The starting design was a 114-residue nanobody (VHH) directed at a bacterial PPC domain-containing protein.

Target sequence: MWFFKPETFFLERLNHGADLLGSITEIFRQHRGRMGSFTAIGAVKKAHIAFYDQERKEYLDSVIDEPAEILSCVGNVSEVEGEISVHAHITLGYRDGIARGGHLLEGTEVFACELFGAILEGEVLCREFDDVTGLKLWKRE

Starting nanobody: QVQLQESGGGLVQAGGSLRLSCAASGSISSSNAMGWYRQAPGKQREFVAISVSNGPSYAGSVKGRFTISRDNAKNTVYLQMNSLEPEDTAVYYCNVRIGYDRYWGQGTQVTVSA

In silico complex, binder last:
Amino acid sequence: MWFFKPETFFLERLNHGADLLGSITEIFRQHRGRMGSFTAIGAVKKAHIAFYDQERKEYLDSVIDEPAEILSCVGNVSEVEGEISVHAHITLGYRDGIARGGHLLEGTEVFACELFGAILEGEVLCREFDDVTGLKLWKRE
Amino acid sequence: QVQLQESGGGLVQAGGSLRLSCAASGSISSSNAMGWYRQAPGKQREFVAISVSNGPSYAGSVKGRFTISRDNAKNTVYLQMNSLEPEDTAVYYCNVRIGYDRYWGQGTQVTVSA
């Protein structure tokens, strides 16, 4: 378990047409936020998401080229090999109340988005490959 | 570990066609997303097309003119580019995503003259 103090909280309105994951990443990079947490709501024009196949240890990508509500976008910020890495999951609302979601990837295009973020003060966590899951996870000592 | 080799770029007149190829070597699964990005001088690299498990997807600026296809037996992805415009001039990069990592080719120049 790792303990942090809040350094800064912020609200931001993302640009229409911007990449969702890329925008979050750039905001944290510009403010030197190496550790963070965030949530977002809004709408996307198009989504690029993935599902992790736990048996094959592979991500299966899907692109959904349809407008959708951002019902939730939640994630954290840490480091991979000394670089800021944003890990986010997204739940999208479609016509007739159908929900779809997964691991957020580059290629998810913002229609409108309101981001709440927290920059955390404390030890910088790094993700490393974990043989059991096939995922990059925060290293335990 | 994973290497990507693009080919098929060149100089073409507006309205013409080119077909790009990208051969991948190393440990690649047919479920790994493969795609094309491009970078014009003074601009950031931008998405063009991707082959994913639920079918192909395209940037709006190329939809209807470009077609991505994939030969899984050869681990090769193709980009058929029709009705080329001067604005399509860029270095075209092949990409594969494996887990969290993106692997990029060296790029192939496409130049469309007026």

Every structure and every effect on binding described here was predicted by computation, and none was measured. Residues are numbered sequentially along each chain, not by an antibody scheme.

The nanobody's CDR2 lay along a target strand running through Asp61, Ser62 and Val63. Binder Val52 rested on these residues, while its neighbours Ser53 and Asn54 hydrogen-bonded to the strand's backbone. Binder Ser57 and the backbone of Tyr58 bonded to target Lys46. In CDR1, Ser29 and Ser31 bonded to target Glu58, and Ala33 touched target Asp61.

CDR3 supplied salt bridges from Arg97, Asp101 and Arg102 to target Asp61, Lys136 and Glu106, respectively, and set Tyr100 against a patch around target Tyr59. In the framework, Lys63 paired with target Asp65. This design was the first running best.

## Variant 1: N54E

The swap N54E in CDR2 gave a large predicted loss against the starting design. Asn54 had leaned on target Ser62 and hydrogen-bonded to the backbone of target Val63, and with glutamate there the nanobody could not be placed reliably. An asparagine amide can donate a hydrogen bond, whereas a carboxylate can only accept one, so glutamate may have been a poor partner for that backbone.

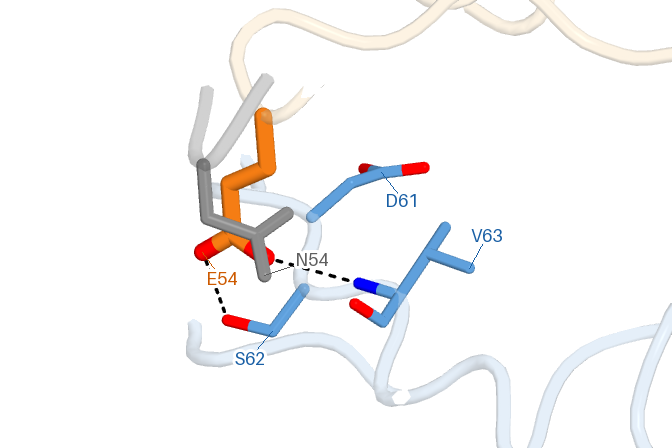
The N54E swap beside target Asp61, Ser62 and Val63, with the old side chain in gray, the new one in orange and target residues in blue. The close-ups each come from a single predicted structure, whose polar contacts are dashed; the description keeps to bonds found in a majority of the models.

## Variant 2: N54Y

N54Y, at the same position, also produced a large predicted loss, and no dependable binding geometry emerged. Tyrosine is uncharged and can donate a hydrogen bond, but its hydroxyl sits at the far end of a bulky ring. Together with the glutamate result, this suggests that the approach to target Ser62 and Val63 suited a short polar side chain.

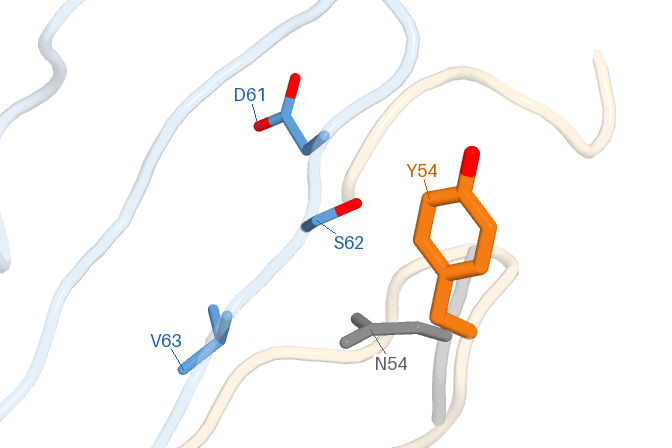
N54Y laid onto the earlier design's pose, with target Asp61, Ser62 and Val63.

## Variant 3: V52S

A predicted loss followed V52S in CDR2. Valine had covered target Asp61, Ser62 and Val63, while the smaller serine reached only Asp61. The nanobody shifted, losing the backbone bond between its Ser53 and target Asp61, along with the contacts of its Ser29 and Ala33. New contacts from binder Ser31, Tyr37 and Gln44 to target Glu58, Glu106 and Asp19, respectively, did not make up the difference. Valine's branched, nonpolar side chain probably helped seat CDR2 along the strand.

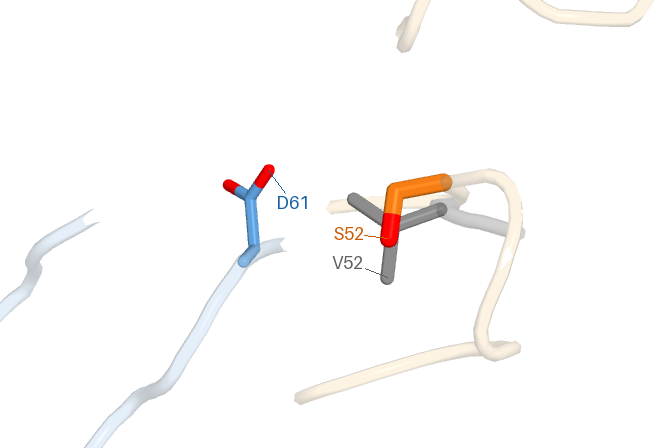
V52S near target Asp61, with the old binder laid onto the new pose.

## Variant 4: Y58K

Y58K, at the end of CDR2, brought a large predicted loss. Tyr58 had bonded to target Lys46 through its backbone, which lysine could in principle also do, so that contact does not explain why the variant's placement became uncertain. A new positive charge near target Lys46 may have been unfavorable, or the ring may have supported the nanobody's own structure.

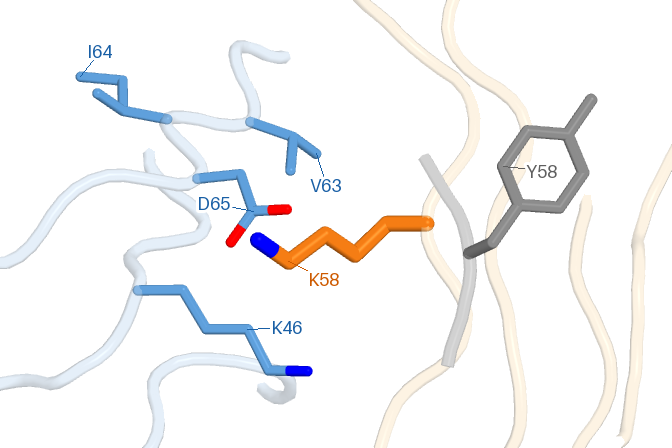
Y58K shown with target Lys46, Val63, Ile64 and Asp65.

## Variant 5: S53R

With S53R in CDR2, the result was a large predicted loss. Ser53 had formed a backbone-to-backbone hydrogen bond with target Asp61 and a further bond to that residue's backbone. The arginine variant found no convincing way to sit on the target. Backbone pairing draws two chains close together, which probably left room for serine but not for a long, charged side chain.

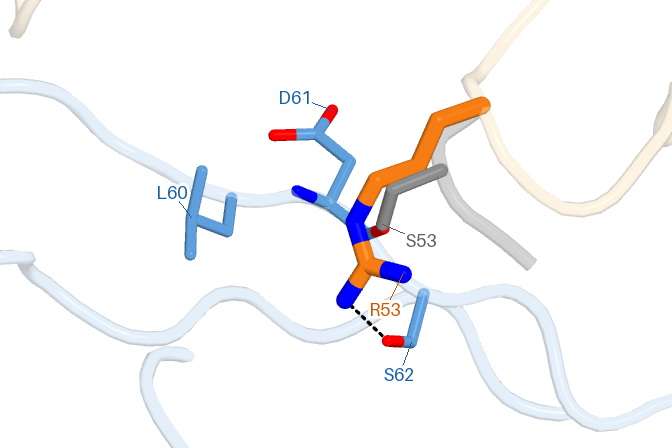
S53R alongside target Leu60, Asp61 and Ser62.

## Variant 6: R97Y

The CDR3 swap R97Y led to a large predicted loss. Arg97 had formed a salt bridge with target Asp61 and lain against target Leu105, and without it the modelled complex was unreliable. Tyrosine offers a surface for packing but no positive charge, which points to the salt bridge as the likely missing piece.

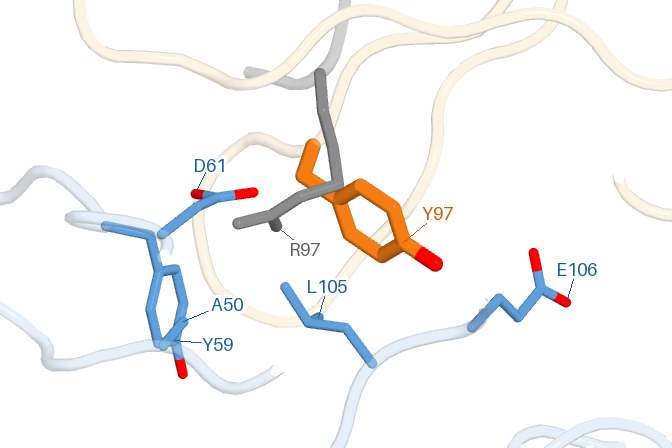
R97Y among target Tyr59, Asp61, Leu105 and Glu106.

## Variant 7: Y100E

Y100E in CDR3 left predicted binding essentially unchanged, and it was not kept. Tyr100 had hydrogen-bonded to target Tyr59 and nestled against target Tyr59, His103, Leu135 and Lys136. Glutamate preserved all of this except the His103 contact and added a bond to the backbone of Lys136.

The pose also moved. Binder Asn32 and Tyr37 picked up target Glu58 and Glu106, respectively, while binder Ser29, Ser31 and Ala33 gave up their earlier contacts. These changes seem to have balanced, suggesting that position 100 did not require an aromatic ring.

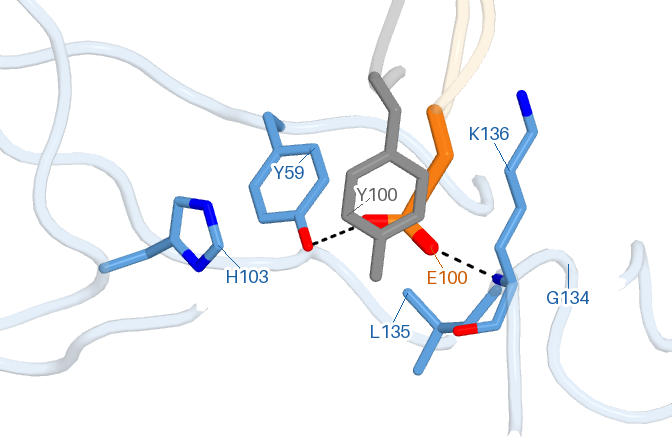
Y100E with target Tyr59, His103, Gly134, Leu135 and Lys136.

## Variant 8: Y100F

Y100F came out as a predicted loss. Phenylalanine kept the ring but lacked the hydroxyl available for bonding to target Tyr59, and the variant had no well-defined position on the target. Since glutamate had been tolerated, a polar group able to hydrogen-bond appears to have mattered more here than resemblance to tyrosine.

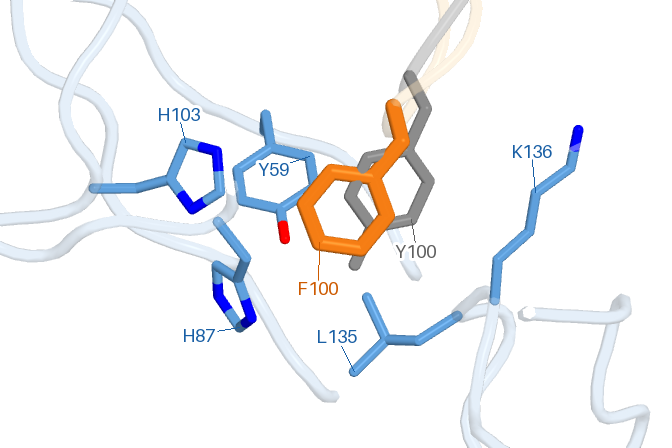
Y100F with target Tyr59, His87, His103, Leu135 and Lys136.

## Variant 9: A33S

In CDR1, A33S resulted in a predicted loss. The methyl group of Ala33 had touched target Asp61, and the serine variant could not be positioned with confidence. An added hydroxyl might have disturbed the surroundings of Asp61, where binder Val52, Ser53 and Arg97 also converged, but the contacts give no firm explanation.

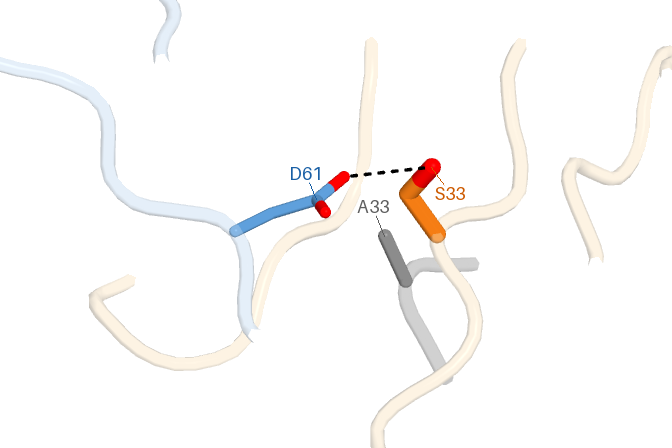
A33S next to target Asp61.

## Variant 10: R102F

A large predicted loss came with R102F in CDR3. Arg102 had been salt-bridged to target Glu106, and the variant yielded no trustworthy arrangement of the two proteins. Phenylalanine cannot balance a carboxylate's charge or replace arginine's hydrogen bonds, so it was probably a poor match for this acidic spot.

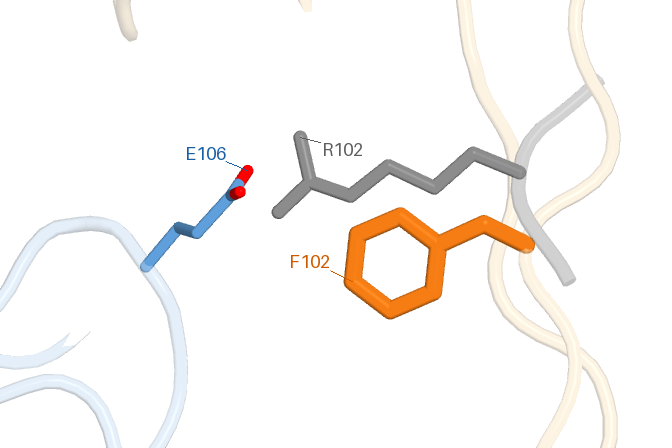
R102F next to target Glu106.

## Variant 11: P56T

The CDR2 swap P56T gave a predicted gain and became the running best. Pro56 had made no lasting contact with the target, whereas Thr56 hydrogen-bonded to target Lys46 through its backbone. Proline restricts backbone geometry and has no amide hydrogen, so the benefit may have come from releasing the loop more than from threonine's side chain.

The nanobody settled into a shifted pose. Framework Tyr37 and Phe47 came against target Glu106, and framework Gln44 against target Arg29, while CDR1 lost its bonds to target Glu58 and its contact with target Asp61. The following variants carried P56T.

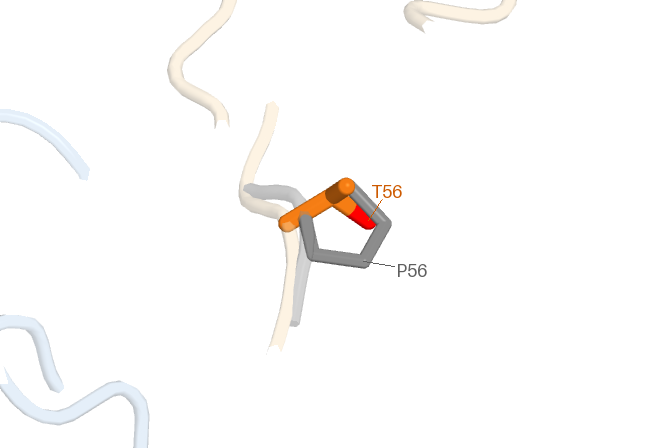
P56T with the old binder laid onto the new pose and no target residue close enough to be drawn.

## Variant 12: R97F

R97F showed a large predicted loss relative to the new running best. Binder Arg97 had retained its salt bridge to target Asp61 in the shifted pose, and replacing it with phenylalanine left the binding mode unresolved. As with tyrosine earlier, a neutral ring apparently could not stand in for the charge pair.

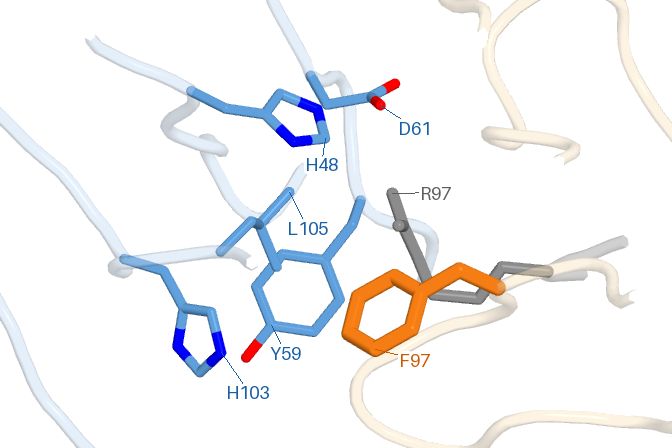
R97F among target His48, Tyr59, Asp61, His103 and Leu105.

## Variant 13: S57H

For S57H in CDR2, the outcome was a large predicted loss. In the running best, Ser57 sat against target Gly107 and hydrogen-bonded to its backbone. No credible complex was obtained with histidine. Glycine lets a partner approach very closely, and an imidazole ring may have been too large for the space that serine had occupied.

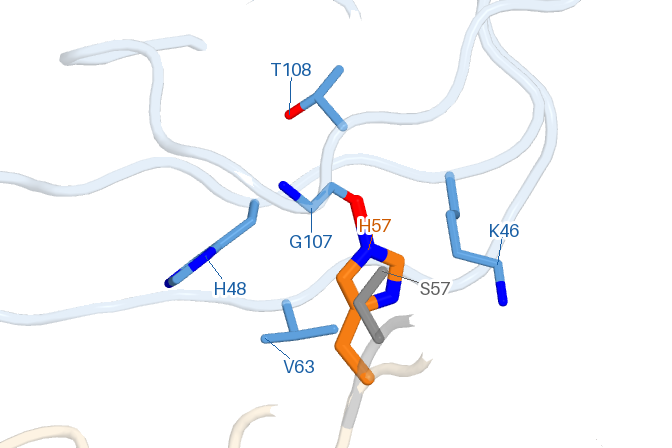
S57H with target Lys46, His48, Val63, Gly107 and Thr108.

## Variant 14: R97H

R97H in CDR3 registered a large predicted loss. In place of arginine's salt bridge, histidine only grazed target Asp61 and Leu105. Binder Tyr100 also lost contact with target Lys136, although binder Asn54 gained contact with target Ser62. Histidine is shorter than arginine and mostly uncharged at neutral pH, so the tyrosine, phenylalanine and histidine results all fit a need for reach and positive charge at this position.

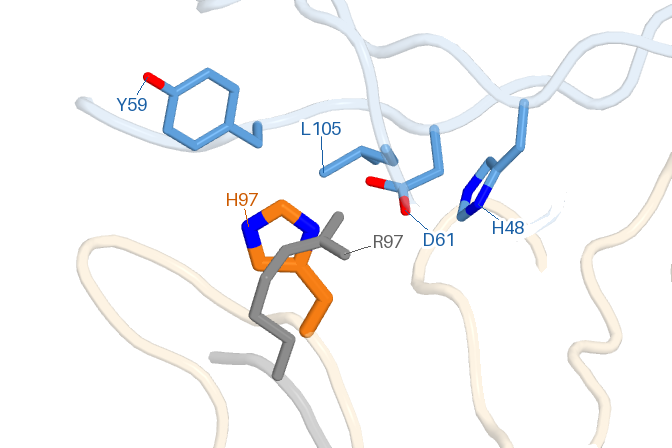
R97H with target His48, Tyr59, Asp61 and Leu105.

## Variant 15: S57V

A predicted gain followed S57V, which joined P56T in the running best. Valine gave up serine's hydrogen bond to target Gly107 but stayed against that residue and also reached target Val63. Elsewhere, binder Val52 lost a contact with target His48.

Nonpolar contact between binder Val57 and target Val63 plausibly outweighed the lost bond, since a hydrogen bond at an interface often only replaces one made with water. Set beside the histidine result, this suggests room for a compact branched group but not for a ring.

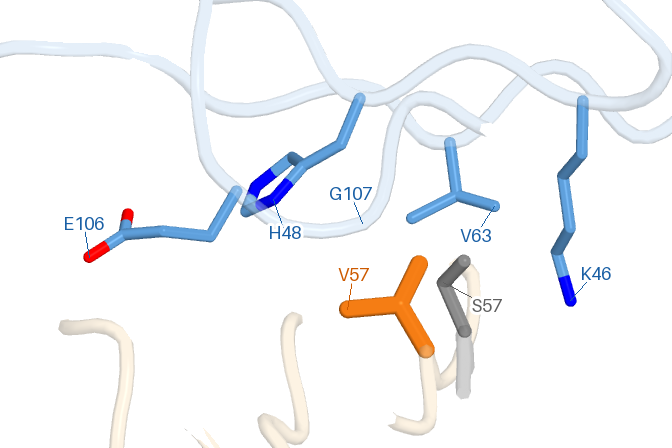
S57V with target Lys46, His48, Val63, Glu106 and Gly107.

## Variant 16: Y100D

Y100D in CDR3 produced a predicted gain and was carried forward with P56T and S57V. By this stage, Tyr100 lay against target Tyr59, Leu135 and Lys136 without its original hydrogen bond. Aspartate kept the contacts with Tyr59 and Leu135 and bonded to the backbone of Lys136. Binder Arg97 additionally came to rest on target Tyr59.

A short hydrogen-bond acceptor seems to have suited this site, in keeping with the tolerance of glutamate and the loss with phenylalanine. Glutamate was tried on the starting design, however, so its difference from aspartate cannot be assigned to length alone.

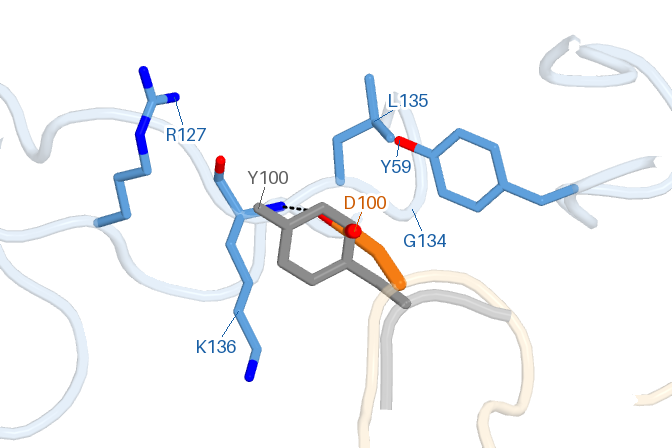
Y100D with target Tyr59, Arg127, Gly134, Leu135 and Lys136.

## Variant 17: S31G

S31G in CDR1 made no appreciable difference to predicted binding, and the running best stood. Ser31 no longer had a stable partner on the target, and glycine only brushed target Tyr59. There was probably little to lose by removing a side chain that had already disengaged.

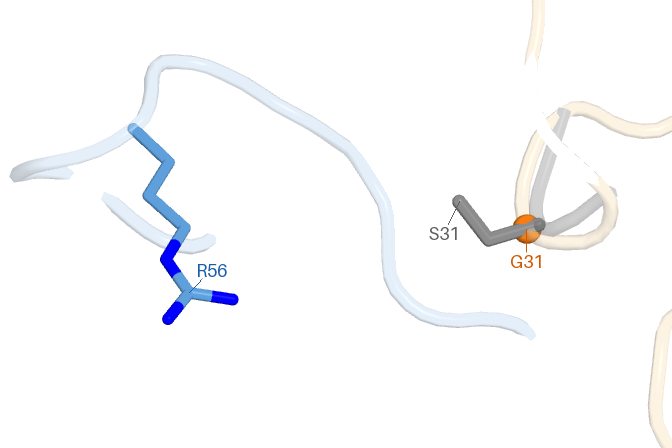
S31G shown with target Arg56.

## The overall best design

The best design combined P56T, S57V and Y100D. It showed a large predicted gain over the start, and its interface was modelled with confidence.

Final nanobody: QVQLQESGGGLVQAGGSLRLSCAASGSISSSNAMGWYRQAPGKQREFVAISVSNGTVYAGSVKGRFTISRDNAKNTVYLQMNSLEPEDTAVYYCNVRIGDDRYWGQGTQVTVSA

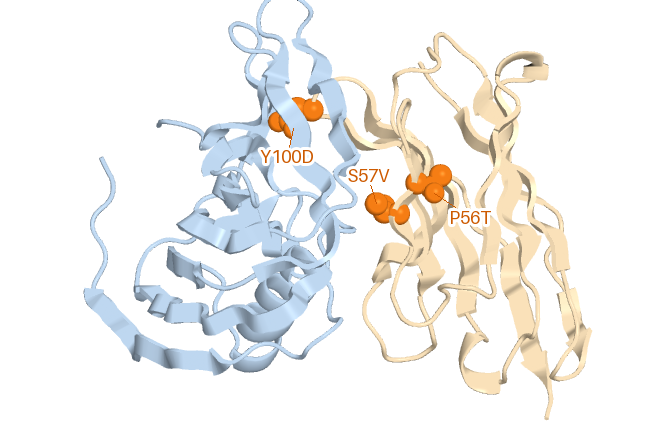
The whole final complex, with the target in pale blue, the binder in pale orange and the side chains changed by P56T, S57V and Y100D as orange spheres.

## What this target wants from a binder

The predictions favor a CDR3 whose charges complement the target: Arg97 for target Asp61 and Arg102 for target Glu106. Every ring tried in place of these arginines gave a large predicted loss. At binder position 100 they favor a polar side chain, with aspartate bonding to the backbone of target Lys136 in the best design.

In CDR2 they favor compact residues close to the target strand from Asp61 to Val63: valine at 52, serine at 53 and asparagine at 54. Threonine was preferred to proline at 56, where the backbone met target Lys46, and valine to serine at 57, against target His48, Val63 and Gly107.

Other contacts in the final model were never tested by a swap. Binder Tyr37, Phe47 and Ile50 gathered around target Glu106, and binder Gln44 and Gly99 bonded to target Arg29 and Glu58, respectively. Binder Lys63 formed a salt bridge with target Glu109, as did binder Asp101 with target Lys136.

On the binder, the predictions argue against long or bulky side chains at 53, 54 and 57, serine at 33 or 52, lysine at 58, phenylalanine at 100, and giving up the positive charge at 97 or 102.